Case study: a three-helix face against the OB-fold domain of a bacterial Vgr protein

The target was the OB-fold domain of a bacterial Gp5/Type VI secretion system Vgr protein, a family that forms the spike of a contractile injection machine. The binder was a 65-residue minibinder. Every structure here was modelled, and whether a mutation helped or hurt binding was likewise computed, never tested by experiment.

Target sequence: MDRLSEIERLVRNRYFGKYRGKVIDNNDSTQRGRLQVAVPAVLESLNLWAMPCVPYAGPSVGFYSLPPVGAGVWVEFEGGDPSFPVWVGCFWGDGDLPEEATSPDVHLLRTTQGLISIDDGSGDMLLQNQNQASVTLAQDVTTVGGQAKQTVGSAGVVSESGAGGKVEVAGPGVKVNSGAFEVM
Starting binder sequence: SAFLEFFRRNGSSSLSDEELAIALAQFASQNGIKDVENFTDEDWEQFFREYGFDPEDFEEFLEFR

Predicted structure:
């Protein structure tokens, strides 16, 4: 009976579970967070536009962070149907782990130009960009921009230009340029 | 369909007929289109662009239909 042969064909062309994919294009012209992916275990030549499966999404809200071209992604297929891929997570290839991920105590979001990290070993938190402008939460809070920095801590607040200008607010007093002018 | 027939006769795609059918089904579903017969010319242009078909093939396909 042709119906049994049809059922066998449908089951044979189903792809369940996760498949390794590679991001070919992350610029979704429909603005739905799709990735174009190559999935060589499933399709020899066709690159498909996979719908996102992300931790949080809805009207005007969500977790938006698309992997770059060349990234490894996990692909599933809705109902096992190769026409309906979904990207469901990412993986690192050899040597791809961010260099700042030095131990299990480190938690980070690293993009090509920016870093947000928490180190449970030290207790420090960092927000930093490509120019090394930063906010560090350690024992003190330090903000750095170029040569200038401001430190807020238990001993007080210090603002420094990096070229000699300095204001220190400590205890009852304010010092300008290490005491050239002082208010109590 | 006319799209599959076009590529059998005139196209230079490296995709099999099965892969071409999969691409059409995906595009129709993701754009809320019931079937290929309801594709507008704008839908076809977007389809060719998203799936990496040659722009010259798109122009020839419009004339073939």
């Amino acid at each position: 009976m042709d119906r049994l042969s049809e059922i066998e064909r449908l089951v044979r062309n189903r792809y369940f579970g996760k498949y390794r994919g590679k991001v070919i294009d992350n610029n979704d012209s429909t603005q739905r967070g799709r990735l174009q992916v190559a999935v060589p275990a499933v399709l020899e030549s066709l690159n498909l536009w996979a719908m996102p499966c992300v931790p949080y999404a809805g009207p005007s809200v969500g977790f938006y962070s698309l992997p770059p071209v060349g990234a490894g992604v996990w692909v599933e297929f809705e109902g096992g149907d190769p026409s309906f891929p979904v990207w469901v997570g990412c993986f690192w290839g050899d040597g791809d782990l961010p260099e700042e991920a030095t131990s299990p105590d480190v938690h980070l979001l690293r993009t090509t130009q920016g870093l947000i990290s928490i180190d449970d070993g030290s207790g420090d938190m960092l927000l930093q960009n490509q120019n090394q402008a930063s906010v560090t939460l350690a024992q003190d809070v330090t903000t750095v921009g170029g040569q200038a920095k401001q430190t807020v801590g238990s001993a007080g607040v210090v603002s420094e230009s990096g070229a000699g200008g300095k204001v220190e607010v400590a205890g009852p007093g304010v010092k300008v340029n290490s005491g050239a002018f002082e208010v109590m | 369909s006319a799209f599959l027939e076009f590529f059998r006769r005139n196209g230079s795609s490296s995709l099999s007929d099965e892969e071409l059918a999969i691409a059409l089904a995906q595009f129709a579903s993701q754009n809320g289109i019931k079937d290929v017969e309801n594709f507008t010319d704008e839908d076809w242009e977007q389809f060719f662009r998203e799936y990496g078909f040659d722009p010259e093939d798109f122009e020839e396909f419009l004339e073939f239909r």

The starting design laid its second and third helices over a target site built from strand residues, among them Leu48, Trp49 and Met51, and loop residues such as Arg34, Leu46 and Phe84. On helix 2, binder Ile22 packed on target Leu46, Pro82 and Ser83, Ser29 packed on Phe84, and the side chains of Gln26 and Gln30 hydrogen-bonded to the target backbone, both of them at Trp49. Glu19, one turn before Ile22, reached the backbone of Glu44 and Ser45. On helix 3, Glu50 formed a salt bridge with target Arg34, while Tyr51 packed on Leu46 and Trp49. Leu15, in the loop before helix 2, touched Ser45 and Leu46.

The first mutant carried Q26N, in the middle of helix 2, and was predicted to stabilize the complex greatly, so it became the current lead. Asn26 kept the side-chain hydrogen bonds to the backbone of target Trp49 and Ser83 and still packed on Leu48, though no longer on Trp49. Binder Ile22 and Tyr51 both gained contact with Leu48, while Glu50 lost its hydrogen bond to target Ser29. The shorter amide probably kept the polar match while leaving its neighbours more room.

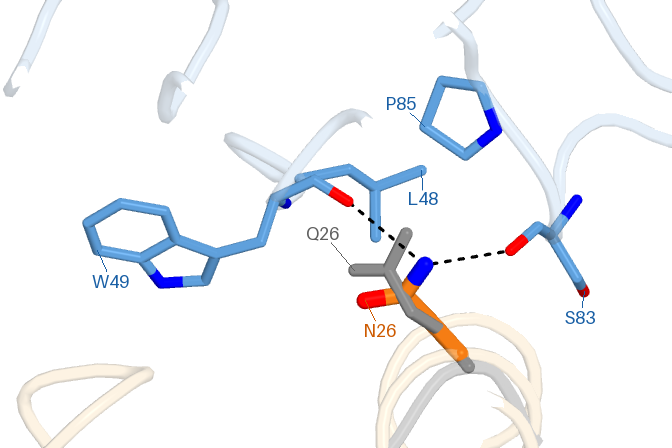
Q26N on the binder, with the old side chain in gray, the new one in orange, and target residues Leu48, Trp49, Ser83 and Pro85 in blue. Throughout, dashed lines are the polar contacts of just the one model drawn; the text goes by what most predictions agree on, which may be fewer bonds.

The next mutant combined L4F on helix 1, S29A on helix 2 and E50D on helix 3. It was predicted to destabilize the complex, and the lead stood. Position 4 touched nothing on the target before or after, Ala29 still packed on Phe84, and Asp50 kept the salt bridge with Arg34. Binder Gln46 even gained a hydrogen bond to target Ser29, although Glu19 lost one to the backbone of Glu44 and Ile22 lost Pro82. These contacts do not settle which mutation was costly.

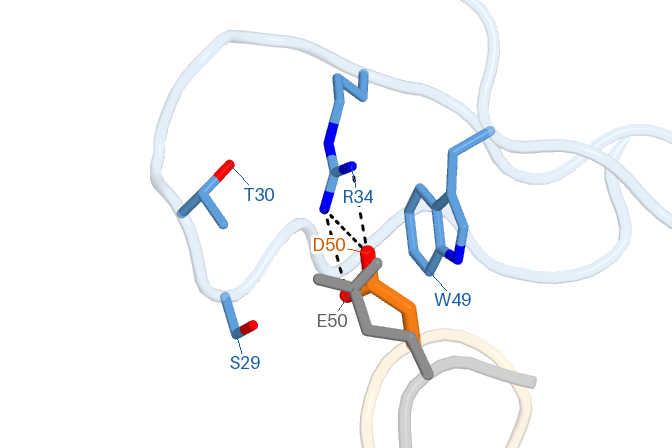
E50D on the binder, shown with target residues Ser29, Thr30, Arg34 and Trp49.

E19K, I22L and E50Q were then made together, and the mutant was predicted to destabilize the complex severely; it was dropped. The model gave no trustworthy placement for it, so its new contacts cannot be read. In the lead, Glu19 bonded to the backbone of Glu44 and Ser45, Ile22 packed on Leu46, Leu48, Pro82 and Ser83, and Glu50 paired with Arg34. Neutral Gln50 cannot form that salt bridge, which may be part of the cost, but the three changes were not separated.

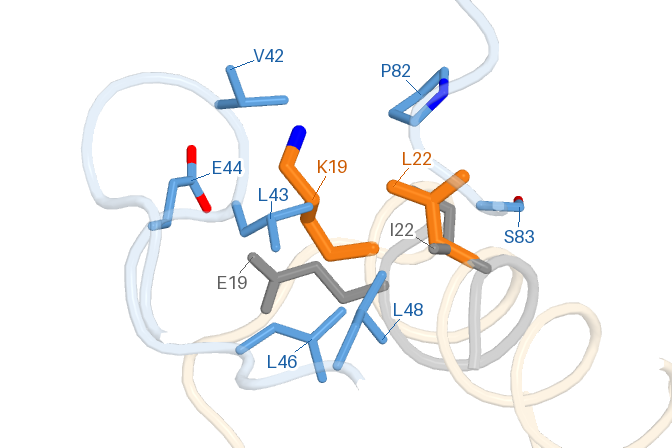
I22L and E19K on the binder, shown with target residues Val42, Leu43, Glu44, Leu46, Leu48, Pro82 and Ser83.

S29N was tested alone, near the end of helix 2, and was predicted to leave the stability of the complex essentially unchanged. The lead was kept. Asn29 packed on target Phe84 just as Ser29 had. One small polar residue replaced another, which probably explains why so little changed.

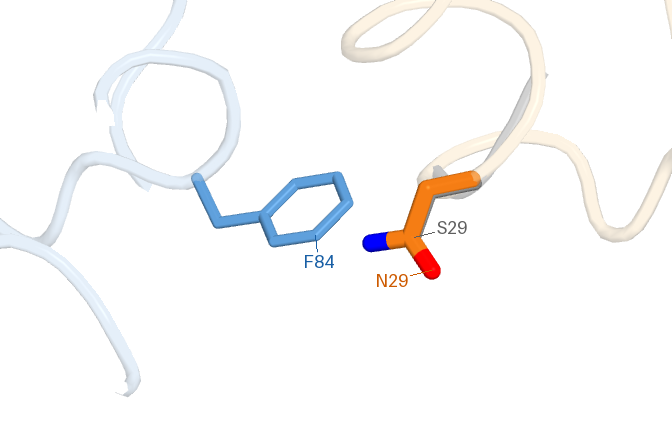
S29N on the binder, shown with target residue Phe84.

E19Y, another single mutation, was predicted to destabilize the complex and was not carried forward. Tyr19 gave up the side-chain hydrogen bonds to the backbone of Glu44 and Ser45 and packed instead on Leu43, Glu44 and Leu46. Elsewhere, Leu15 lost Ser45, Glu50 lost its backbone hydrogen bond to Trp49, and Tyr51 lost its packing on the same tryptophan. The bulky ring may have disturbed its neighbours more than its own packing repaid.

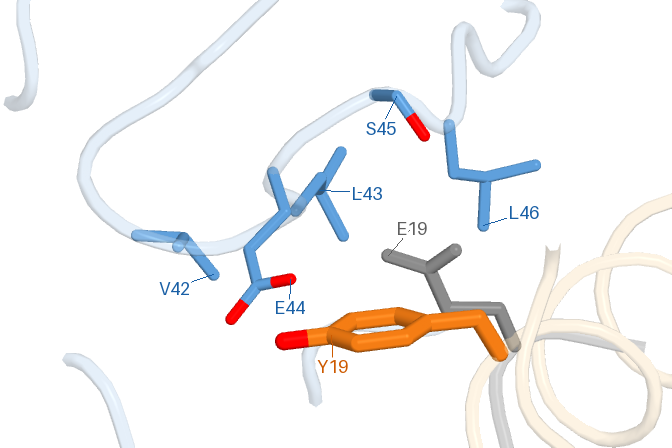
E19Y on the binder, shown with target residues Val42, Leu43, Glu44, Ser45 and Leu46.

The mutant with A23L, S29N and E50D was predicted to stabilize the complex, and it became the current lead. Leu23, on helix 2, packed on target Leu46 as Ala23 had, Asn29 stayed on Phe84, and Asp50 preserved the salt bridge with Arg34. Binder Gln46 gained a hydrogen bond to target Ser29 and packing on Thr30, while Glu19 lost its hydrogen bonds to the backbone of Glu44 and Ser45. Since S29N alone had been neutral, the gain more likely came from the other two mutations or from the combination.

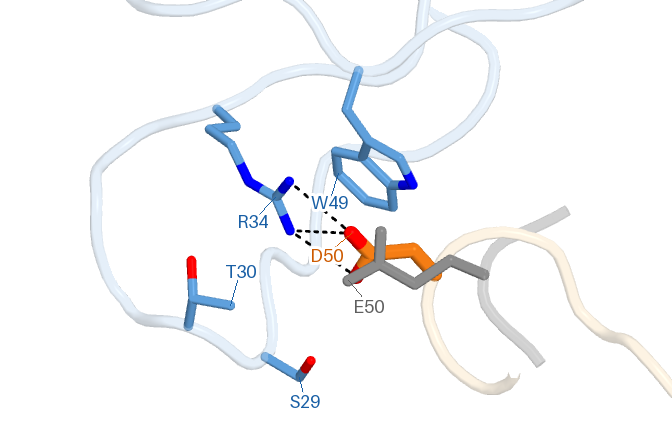
E50D on the binder, shown with target residues Ser29, Thr30, Arg34 and Trp49.

L15K, N29A and D35S followed as a group, two of them in loops, and were predicted to destabilize the complex; the lead did not change. Lys15 packed on target Leu46, which Leu15 had only grazed, and Ala29 still packed on Phe84. Position 35 had no lasting contact either way. Nothing in these contacts explains the loss.

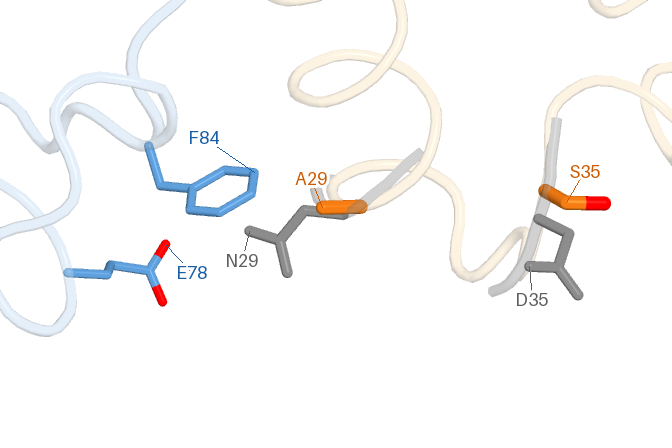
N29A and D35S on the binder, shown with target residues Glu78 and Phe84.

With L15V, N26M and Q30Y, the complex was predicted to be severely destabilized, and the mutant was set aside. Again the model could not place the binder reliably. Asn26 and Gln30 had both used side-chain amides to bond to the target backbone. Methionine cannot replace the amide at position 26, a plausible contribution to the loss, though the mutations were not tested apart.

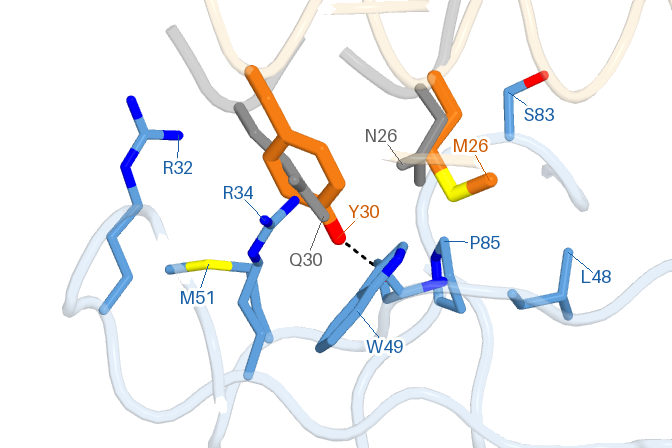
Q30Y and N26M on the binder, shown with target residues Arg32, Arg34, Leu48, Trp49, Met51, Ser83 and Pro85.

Q46M, R49H and Y51H, all on helix 3, were together predicted to destabilize the complex severely, leaving the lead in place. Met46 lost the hydrogen bond to target Ser29 and only grazed Thr30. His49 brushed Ser29 much as Arg49 had. His51 made slight contact with Asn47 and Trp49 where Tyr51 had packed firmly on the tryptophan. The smaller, more polar ring may suit Trp49 less well, but the group hides each share.

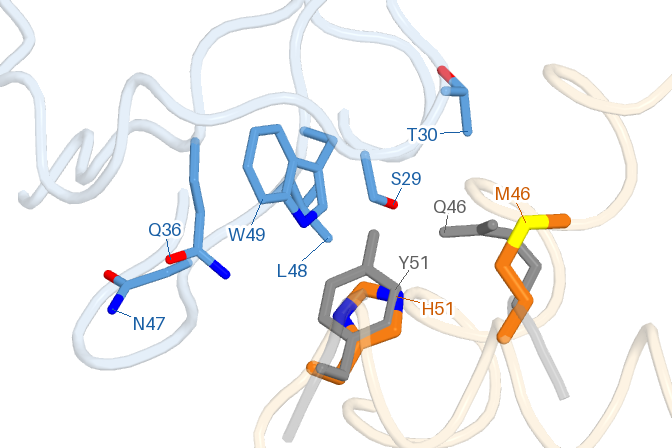
Y51H and Q46M on the binder, shown with target residues Ser29, Thr30, Gln36, Asn47, Leu48 and Trp49.

Q30N, made alone late in helix 2, was predicted to have almost no effect on the stability of the complex, and it was not adopted. Asn30 kept every contact of Gln30: the backbone hydrogen bond to Arg32, the side-chain bonds to Arg34 and to the backbone of Trp49, and packing on Met51. Binder Asn29 gained a hydrogen bond to Ser83 and Asn31 one to Arg32, while Ile22 lost Ser83. Retaining the amide probably mattered more than its reach.

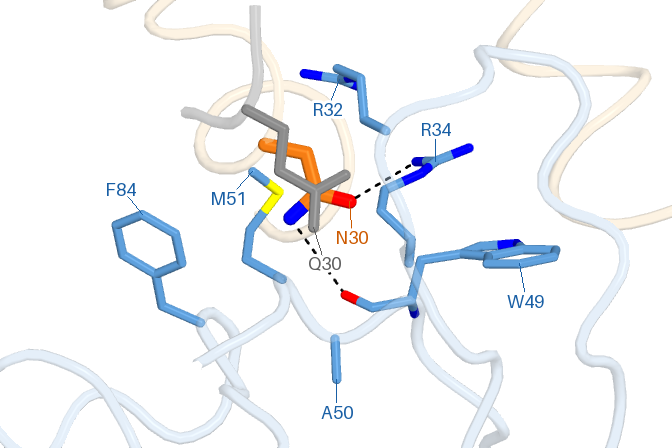
Q30N on the binder, shown with target residues Arg32, Arg34, Trp49, Ala50, Met51 and Phe84.

Q46K, D50N and Y51K were predicted to destabilize the complex severely, and the lead remained. No dependable pose emerged. In the lead, Gln46 bonded to target Ser29, Asp50 paired with Arg34, and Tyr51 packed on Trp49. Asn50 lacks the negative charge that faced Arg34, a likely contributor among three untested shares.

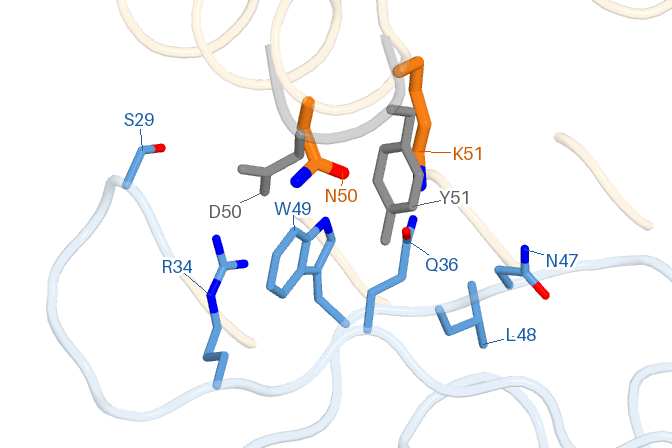
D50N and Y51K on the binder, with the variant laid onto the earlier design's pose, shown with target residues Ser29, Arg34, Gln36, Asn47, Leu48 and Trp49.

The single mutation Q30L was predicted to destabilize the complex severely and was rejected. Leu30 kept the backbone hydrogen bond to Arg32 and packed on Arg34, Trp49 and Met51, but the side-chain bonds to Arg34 and to the backbone of Trp49 were gone. A greasy side chain cannot satisfy those polar partners, which probably outweighed the added packing.

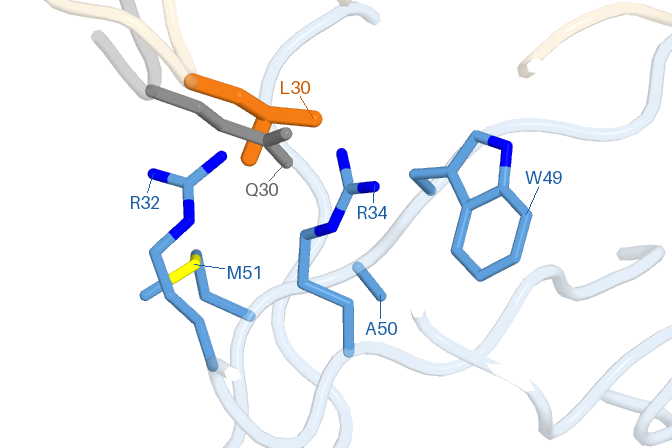
Q30L on the binder, shown with target residues Arg32, Arg34, Trp49, Ala50 and Met51.

I22A, A25L and Y51N together were predicted to destabilize the complex, so the lead was unchanged. Ala22 only skimmed Leu46, Leu48 and Ser83, where Ile22 had packed. Leu25 gained packing on Ser83, and Asn51 lost Trp49 altogether. The shrinkage of hydrophobic surface at 22 and 51 may have outweighed the gain at 25.

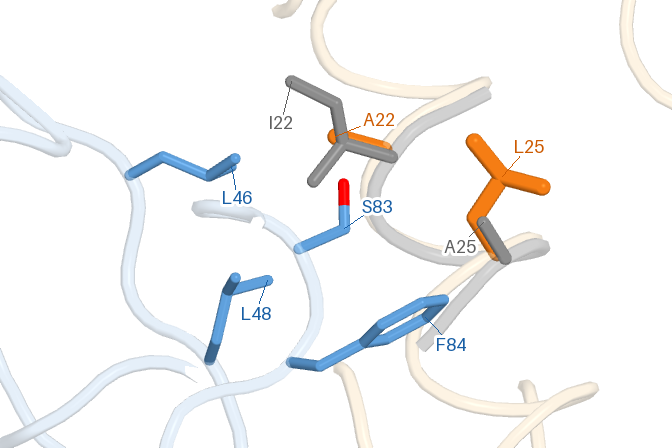
I22A and A25L on the binder, shown with target residues Leu46, Leu48, Ser83 and Phe84.

L62R, on helix 4, was predicted to destabilize the complex severely, and it was discarded. Neither residue touched the target, and the only listed change was binder Glu19 coming near target Glu44, a like charge. The contacts barely explain so large an effect; a charged residue in place of leucine may have upset the binder's own fold, but that is a guess.

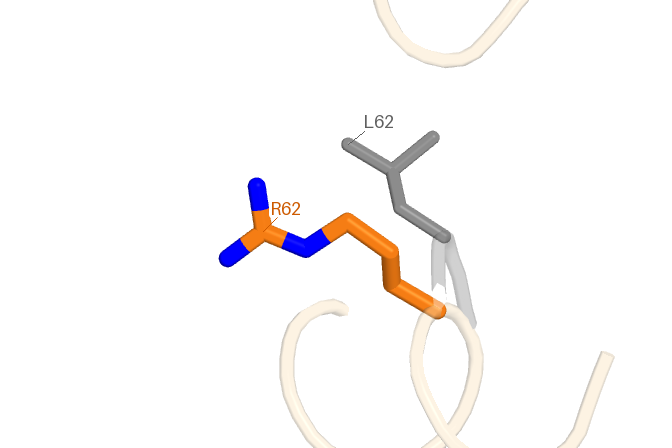
L62R on the binder, at a position with no target residue close enough to be drawn.

L23Y, N31Q and Q46E were likewise predicted to destabilize the complex severely, and the lead held. Tyr23 gained packing on Leu48 and a side-chain hydrogen bond to the backbone of Asn47. Gln31 still grazed Arg32. Glu46, however, lost the hydrogen bond to target Ser29, Asp50 lost its packing on Trp49, and Glu19 again sat near Glu44. The added negative charge at 46 may have contributed, but no one mutation can be singled out.

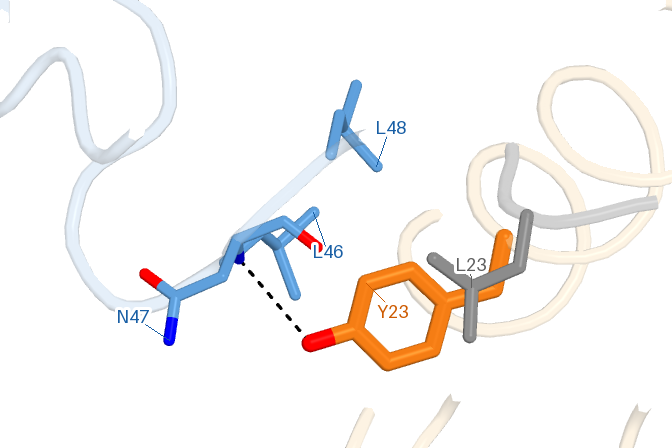
L23Y on the binder, shown with target residues Leu46, Asn47 and Leu48.

I22M, Q30N and Y51F were predicted to stabilize the complex, and this mutant became the current lead. Met22 kept the contacts of Ile22 and added Pro82. Phe51 packed on Leu48 as well as Trp49. Asn30 held its earlier bonds, and the hydrogen bonds from Asn29 to Ser83 and Asn31 to Arg32 returned. Because Q30N alone had been neutral, the gain probably owed more to the hydrophobic changes or to the combination.

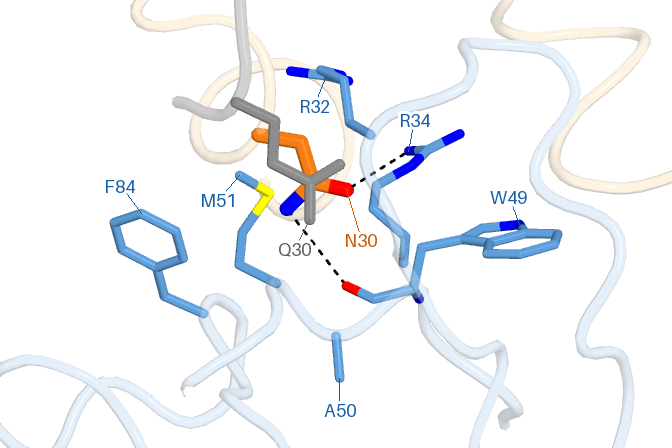
Q30N on the binder, shown with target residues Arg32, Arg34, Trp49, Ala50, Met51 and Phe84.

That last mutant was the best overall, predicted to be far more stable in complex than the starting design. It carried I22M, A23L, Q26N, S29N, Q30N, E50D and Y51F.

Final binder sequence: SAFLEFFRRNGSSSLSDEELAMLLANFANNNGIKDVENFTDEDWEQFFRDFGFDPEDFEEFLEFR

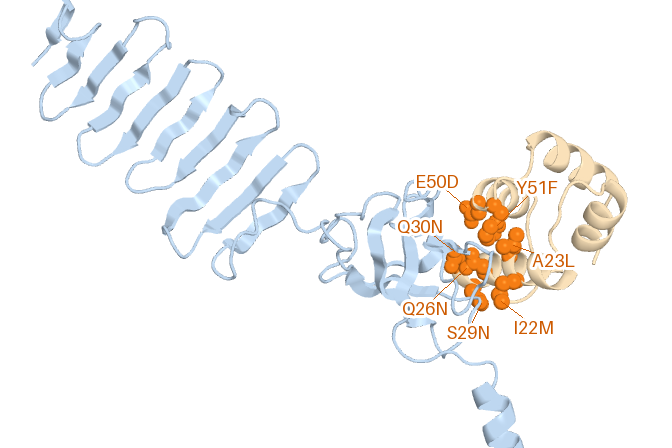
The whole final complex, with the target in pale blue, the binder in pale orange, and the side chains that differ from the start as orange spheres.

The predictions favor a binder that meets this target's polar and greasy features separately. Positions 26 and 30 want short amides that bond to the target backbone around Trp49; leucine at 30 was costly by itself, and methionine at 26 appeared only in a failed group. Position 50 wants an acid facing Arg34, and either Asp or Glu served, whereas both amides fell in failed groups. Position 51 favors Tyr or Phe against Trp49, and position 22 a sizeable hydrophobic side chain over Leu46 and Leu48, with methionine in the best design. Gln46 is best left alone, since Met, Lys and Glu all came in losing groups. Glu19 is also safer kept: tyrosine alone did worse, even though the acid's own hydrogen bonds were dispensable. Position 29 accepts Ser or Asn. Finally, Leu62 deserves protection although it never touches the target.